The target is a DUF1064 domain-containing protein from Pseudomonadota.

Target sequence: MTPYSWNKRVKGRARPRPVPGKMNQTEQAYADHLRLLMLAGEILSYEFEPLKLKLADKTFYTPDFMVVGKDGLIELHEVKGFWEDDARVKIKVAAKQHWMFTFVGVMRKGANWSLEAF

Starting minibinder: MKKFYRVIVAPKMENGKPSKARFLVVKISPEDAEKVAKKVEENGMTLEELLSFPDAEFLPQYSGINYDEIKKNAKNYEVLDITEIEEKNLQ

Predicted starting complex, target first:
């Protein structure tokens, strides 16, 4: 049947509208970039912190952005100023457990962005 | 009164390949959205069953998928989640 409870559960209810946290400076810059891509028609939509994914009992991961591509596929983007090994392990675990999404790591490179798929 | 909901669906397993989720937007009453969530949690729900709700309004402009193709194969898609959103989050 349904394989996993991959989002925070609300029994018998549609999940409530997420209340996003505050973006840091790098996340805000990336959100501005995504907004421009959306206005240009290169992506359909984006949303900050829309999902809380279960990784293990009492252990969750909230990707920074959900990005919907022109093909209707869902990408989950994590923005880091600096990538540590622990962050990479978490995303690799999430990508294996939640195979229906594409996980993307994002790092700022000067005036541009560097993307890595997991 | 209807609200906007993001619905995540995925094809049932096909030829052993991993199934990628798709993003749908529906405008439906909160009461009916709760019925969907309950059925997904308890017994599973197909997209065909979701499409049977008479007051559901699907907004294909936000999905980037061919709704005619999805409708023809609706029994082969599973509903994974339904979450309330605001219309402004779609722009």
């Amino acid at each position: 049947m349904t394989p996993y409870s991959w989002n925070k559960r609300v029994k018998g209810r549609a999940r409530p509208r997420p209340v996003p946290g505050k973006m840091n400076q790098t996340e805000q810059a990336y959100a501005d970039h995504l907004r421009l891509l959306m206005l240009a028609g290169e992506i359909l939509s984006y949303e900050f912190e829309p999902l809380k994914l279960k990784l293990a009992d009492k252990t969750f991961y909230t990707p920074d952005f959900m990005v919907v591509g022109k093909d209707g596929l869902i990408e989950l983007h994590e923005v880091k100023g600096f990538w540590e090994d622990d962050a990479r392990v978490k995303i690799k675990v999430a990508a294996k457990q939640h195979w229906m999404f594409t996980f993307v790591g994002v790092m700022r490179k000067g005036a541009n962005w560097s993307l890595e798929a997991f | 009164m209807k609200k906007f909901y993001r619905v995540i669906v995925a094809p049932k397993m096909e030829n052993g390949k991993p199934s990628k989720a798709r993003f749908l937007v529906v405008k439906i009453s909160p009461e009916d959205a709760e019925k969907v969530a309950k059925k997904v949690e308890e017994n599973g729900m197909t997209l065909e069953e979701l499409l049977s709700f008479p007051d559901a309004e699907f907004l294909p402009q936000y999905s980037g998928i061919n709704y005619d193709e999805i409708k023809k194969n609706a029994k082969n898609y599973e509903v994974l989640d339904i979450t309330e959103i605001e219309e402004k989050n779609l722009q």

All structures and effects on binding described here were predicted by computation, not measured in a laboratory.

The first trial paired Y5D with E41L, and predicted binding weakened sharply relative to the starting design. On the binder's first strand, Y5 had rested against target A14, while E41, on its first helix, had hydrogen-bonded to the backbone of target G12. The variant could not be placed on the target with confidence, so either loss may have mattered. The starting design remained the template, the best design so far and the base for the next swaps.

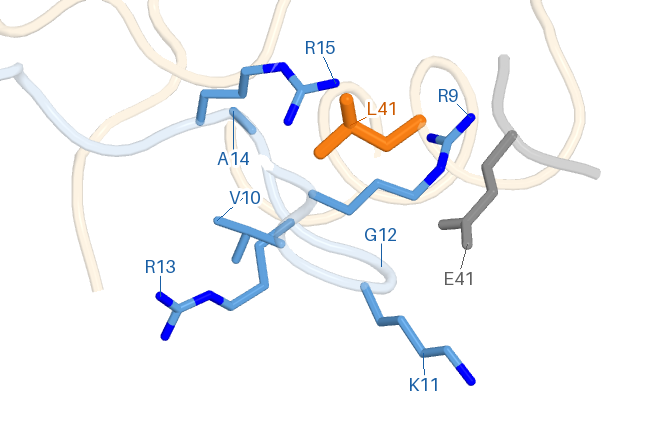
E41L, with the variant laid onto the earlier pose, showing the old side chain in gray, the new one in orange and target residues R9 through R15 in blue. The close-ups each come from a single predicted structure, whose polar contacts are dashed; the text goes by what most predictions agree on, which may be fewer bonds.

Benchmarked against the template, the A10L and N43E variant ranked higher for predicted binding. A10, on the first strand, had made no lasting contact, whereas the leucine just reached target M100. Loop position 43 had no steady partner either way. Elsewhere, binder S19 gained a backbone hydrogen bond to target W99, and binder D81 a salt bridge to target R9. Longer hydrophobic reach may have helped, but the swaps were not separated. Both were kept.

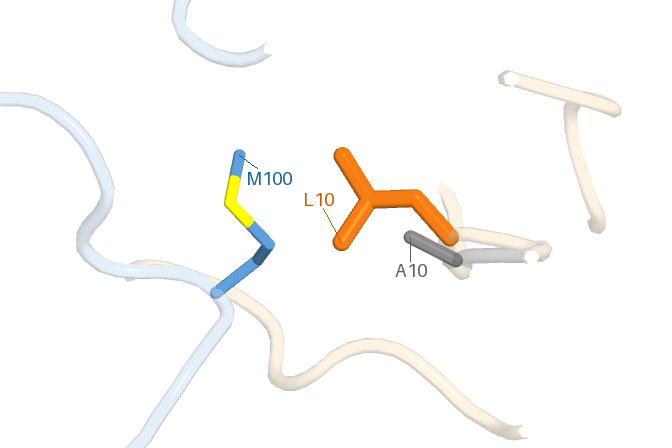
A10L beside target M100.

Computationally, the binder carrying M13D and Y62I bound more favorably than the template. Loop position 13 had no stable contact before or after. In another loop, Y62 had only grazed target L44, while the isoleucine settled against target D71 and G72. The pose shifted, and binder I8 traded target W6 for L51 as binder A21 picked up target F101. The smaller side chain at 62 may have allowed a better fit, though the credit belongs to the pair, which entered the template.

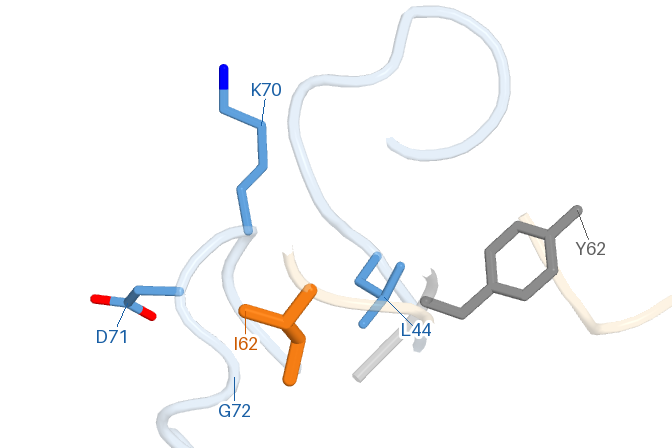
Y62I with target L44, K70, D71 and G72, the old binder laid onto the new pose.

The V79Y swap was predicted to hurt binding. On the third strand, the valine had brushed target G12, and the tyrosine lay against target V10, with further contacts appearing at target S45 and E47. These gains do not explain the decline, and valine stayed.

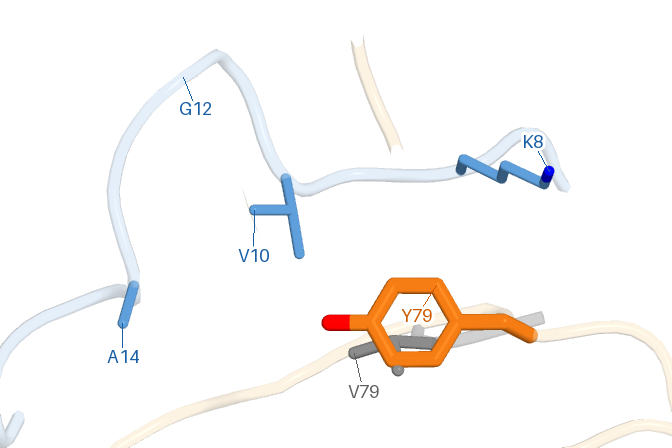
V79Y with target K8, V10, G12 and A14.

Taken together, E49A and D81Y appeared in the prediction to disfavor binding strongly. Position 49, on the second helix, had no steady partner in either form, and third-strand position 81 leaned on target L51 in both, so the contacts say little. Removing two negative charges may be costly against a target rich in arginine and lysine near its N-terminus. Neither swap was kept.

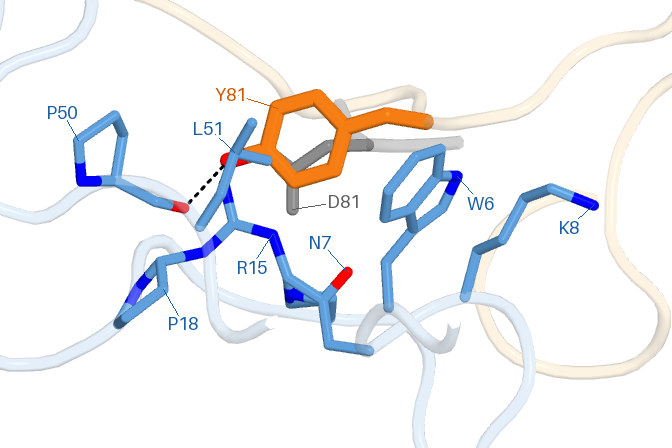
D81Y with target W6, K8, R15 and L51.

The binder was next modified by F23L, and its predicted affinity held about steady. On the second strand, the phenylalanine had sat against target M66 and V68. The leucine met V68 and I74 and retained the backbone hydrogen bond to target G72. A sizeable aliphatic side chain seems adequate for this hydrophobic patch, but the template kept F23.

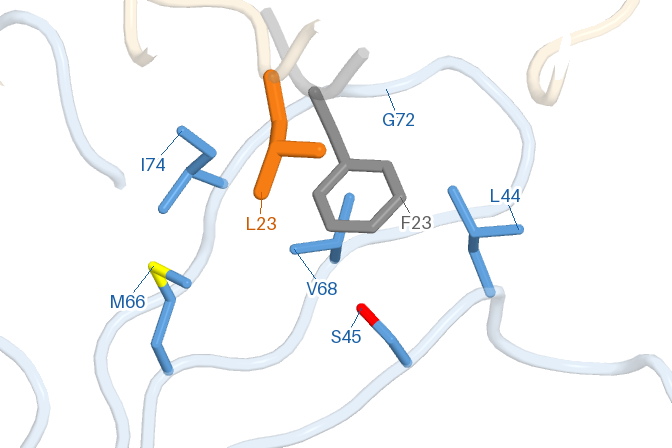
F23L with target M66, V68, G72 and I74.

With T83G, predicted binding improved relative to the template. This third-strand position was marginal in both forms, the threonine skimming target R17 and the glycine target R13. The gains lay elsewhere, as binder E41 formed a salt bridge with target R15, and binder F23 and I85 reached target S45 and E47, respectively. Glycine's backbone freedom may have let the surrounding chain settle. The swap was carried forward.

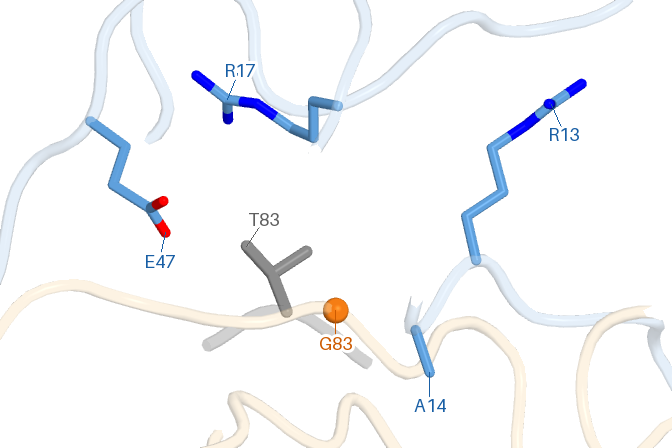
T83G with target R13, A14, R17 and E47.

Set against this new template, the I62Y and K72E variant ranked lower for predicted binding. The restored tyrosine gave up isoleucine's seat on target D71 and G72 for glancing contact with target L44 and V68. Binder position 72, on the third helix, had no steady partner with either charge. This again points to isoleucine at 62 without isolating it, and both swaps were dropped.

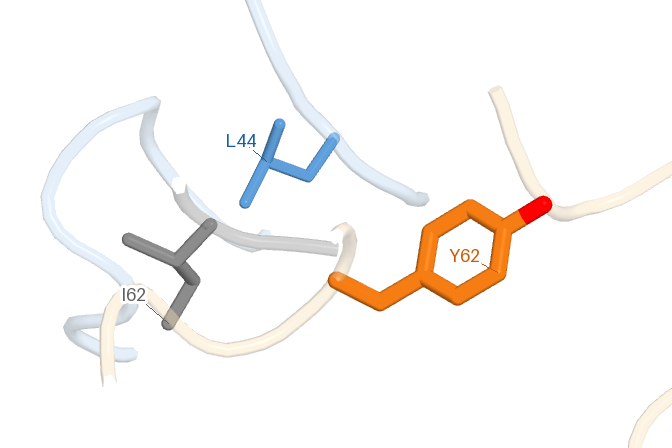
I62Y with target L44, the old binder laid onto the new pose.

In the computation, the binder carrying A21S and K88A bound less favorably than the template. Loop residue A21 had nestled against target M100 and F101. Serine kept the backbone pairing with M100 and added another hydrogen bond there, but lost F101. Binder position 88 remained peripheral, near target M38. A hydroxyl may be a poor exchange for nonpolar contact here, although K88A could share the blame. The template stood.

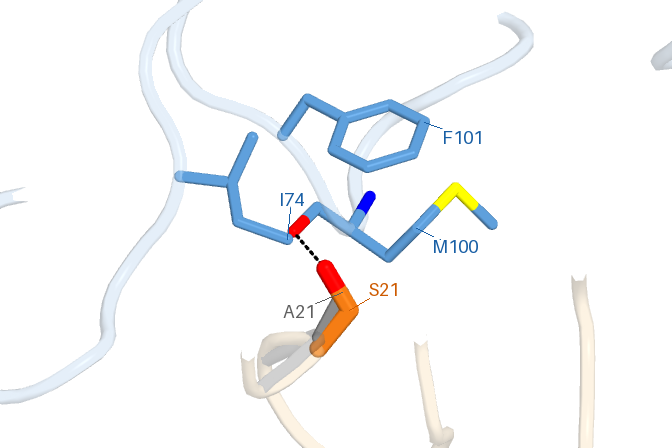
A21S with target I74, M100 and F101.

The combination of R6Q and I8V was predicted to hurt binding badly. On the first strand, R6 had formed a salt bridge with target E47 and lain against target M66, whereas glutamine offered only a hydrogen bond to E47. Binder I8 had spanned target L51, M66, I74 and F101, and the shorter valine reached only M66 and I74. The pose also shifted. Lost charge pairing and thinner hydrophobic packing are both plausible causes, and neither swap was retained.

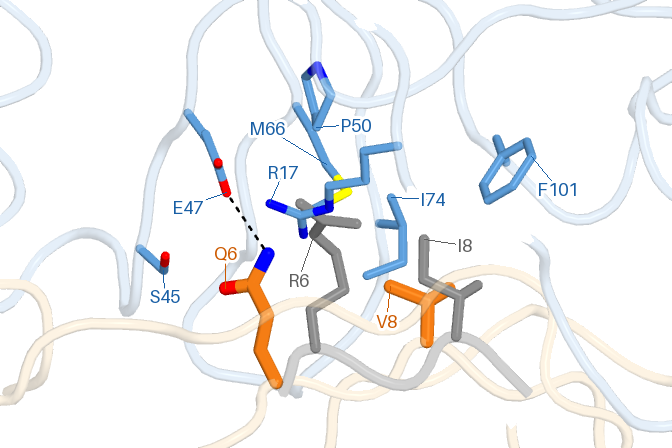
R6Q and I8V with target E47, M66, I74 and F101.

Taken on its own, I82M appeared roughly neutral for predicted binding. The methionine preserved the third strand's backbone hydrogen bond to target R13 and added contact with target A14, while binder R22 let go of target L73. A position working mainly through its backbone might well accept either side chain. Isoleucine remained.

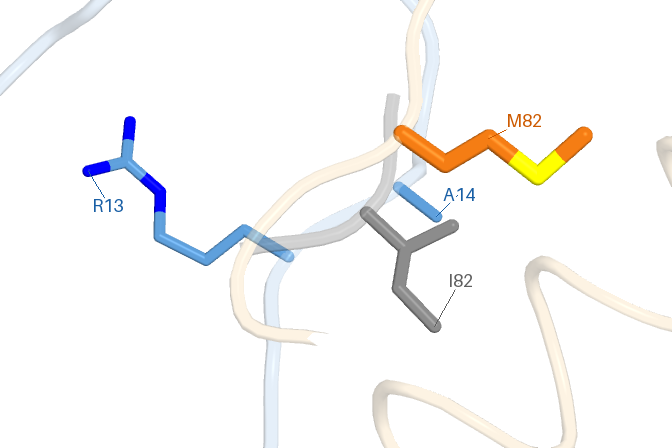
I82M with target R13 and A14.

When the binder was modified by F23N, its predicted affinity fell. In the current template, the ring covered target S45, M66, V68 and I74. Asparagine held V68, I74 and the backbone bond to target G72, but surrendered S45 and M66. Binder E41 also lost its salt bridge, and binder N89 its hydrogen bonds to target S45 and Y46. Since the similarly sized leucine had been tolerated on an earlier template, polarity probably contributed. The swap was discarded.

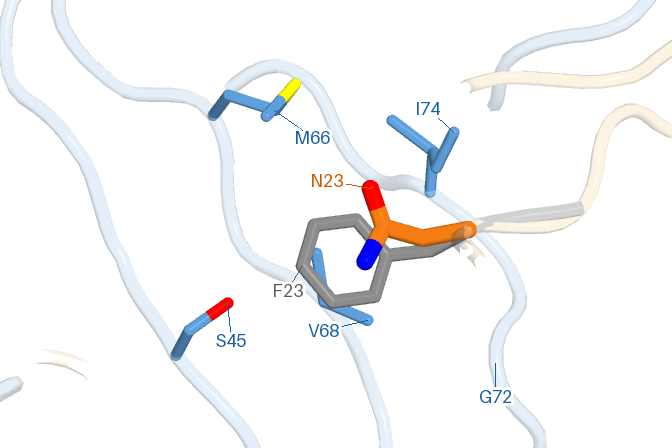
F23N with target S45, M66, V68, G72 and I74.

With F23D and E41Y, predicted binding weakened relative to the template. The aspartate lost target S45 and M66 as well as the backbone bond to target G72. The tyrosine exchanged the salt bridge to target R15 for contact with target K11 and G12, and the pose moved. A carboxylate on a hydrophobic patch is likely unfavorable, but its cost cannot be separated from that of the broken ion pair. Neither swap went forward.

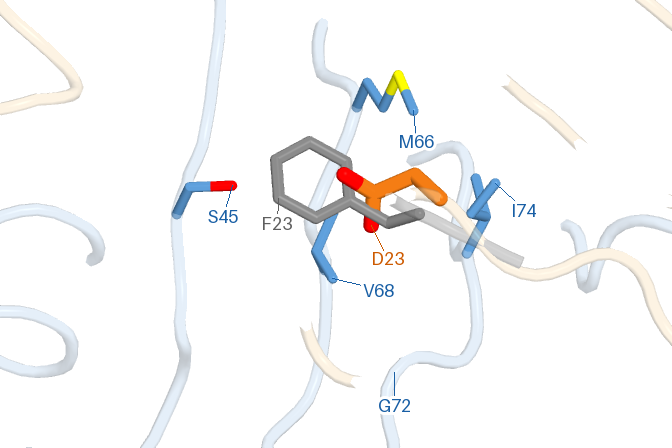
F23D with target S45, M66, V68, G72 and I74.

Benchmarked against the template, the R6P and E49F variant ranked lower for predicted binding. Binder R6 and E49 had formed salt bridges with target E47 and R9, respectively, and neither replacement found a lasting partner. In the shifted pose, binder I8 also came off target L51, M66 and F101. Proline, lacking an amide hydrogen, may additionally have disturbed the first strand. The template was unchanged.

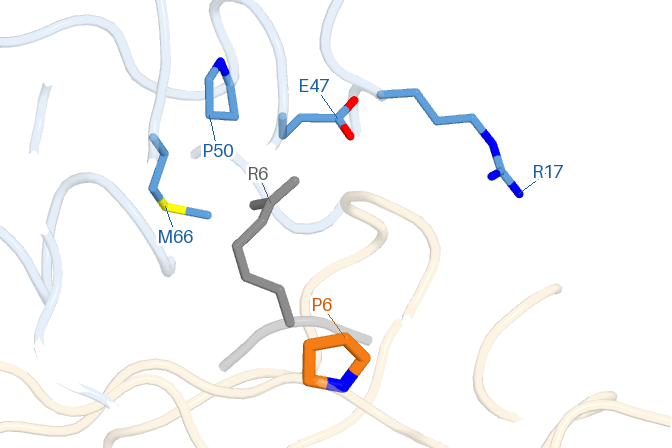
R6P with target R17, E47, P50 and M66.

Computationally, the binder carrying A21I and E41A bound far less favorably than the template. The isoleucine kept alanine's contacts and added target I74, but binder R6, I8 and L10 lost target M66, F101 and W99, respectively. At position 41, the salt bridge to target R15 gave way to a faint touch on target G12. Crowding at 21, the missing charge or both could be responsible, and the pair was set aside.

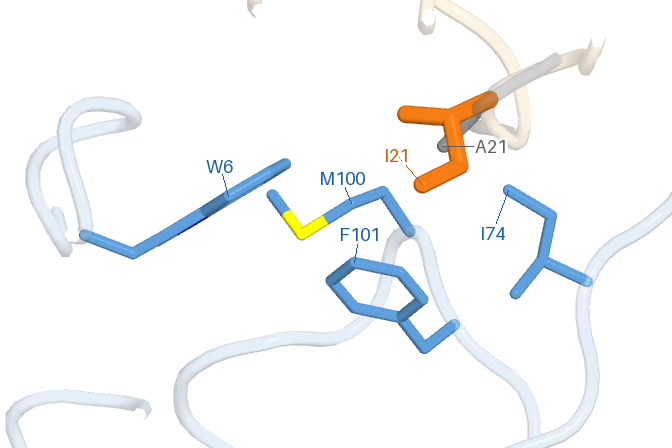
A21I with target W6, I74, M100 and F101.

The E78H and I85R swaps together were predicted to hurt binding. Third-strand E78 had lightly touched target K8 and V10, and histidine made no persistent contact. Loop residue I85 had rested on target E47, but the arginine formed no salt bridge there and merely brushed target R17 and S45. The pose shifted, taking binder R6 and I8 off target M66. A more positive binder may suit the target's basic stretch poorly. Neither swap was kept.

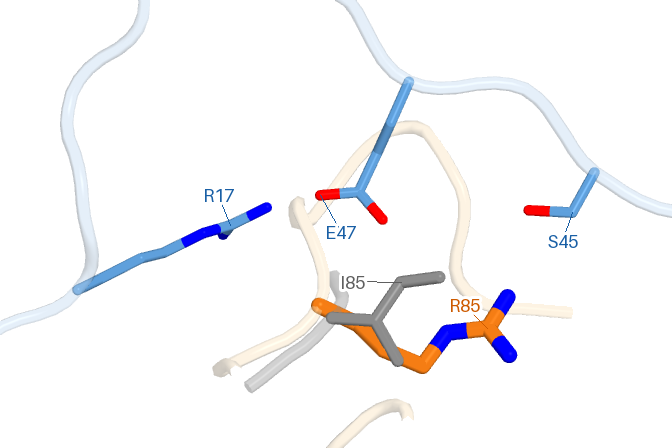
I85R with target R17, S45 and E47.

Taken as a pair, F23V and N66P appeared to disfavor binding in the model. The valine still met target V68 and I74, but lost target S45, M66 and the backbone bond to G72. Binder loop position 66 had no steady contact in either form. Valine may be too short for this patch despite being hydrophobic, although the proline could also have altered its loop. The template again stood.

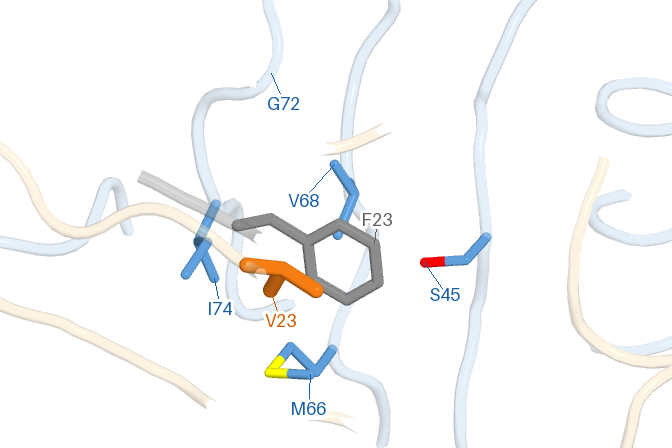
F23V with target S45, M66, V68, G72 and I74.

The best design overall carried A10L, M13D, N43E, Y62I and T83G. It ranked far above the start for predicted binding, and its interface was modelled with confidence.

Final sequence: MKKFYRVIVLPKDENGKPSKARFLVVKISPEDAEKVAKKVEEEGMTLEELLSFPDAEFLPQISGINYDEIKKNAKNYEVLDIGEIEEKNLQ

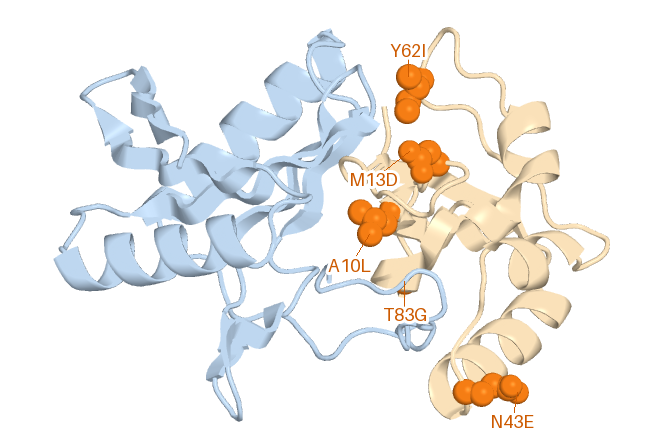
The final complex, with the target in pale blue, the binder in pale orange and the side chains that differ from the start as orange spheres.

Against this target, the predictions favor a binder that covers the hydrophobic surface formed by target L51, M66, V68, I74, M100 and F101. On the binder, that suggests isoleucine at 8, a small nonpolar alanine at 21 and a large hydrophobe at 23, either phenylalanine or leucine. Leucine at 10 and isoleucine at 62 extend the packing to target W99 and to target D71 and G72. Backbone hydrogen bonds tie binder positions 21, 23 and 82 to target M100, G72 and R13, respectively, and glycine is favored over threonine at binder position 83.

Around that core, the predictions favor complementary charges, with binder R6 facing target E47, and binder E41 and E49 facing target R15 and R9. They argue against removing those charges and, on the binder, against polar or short side chains at 23, a shorter one at 8, larger ones at 21, arginine at 85, and tyrosine at 62, 79 or 81. Only positions 23, 79, 82 and 83 were tested by single swaps, so the other preferences are inferences from paired swaps and modelled contacts.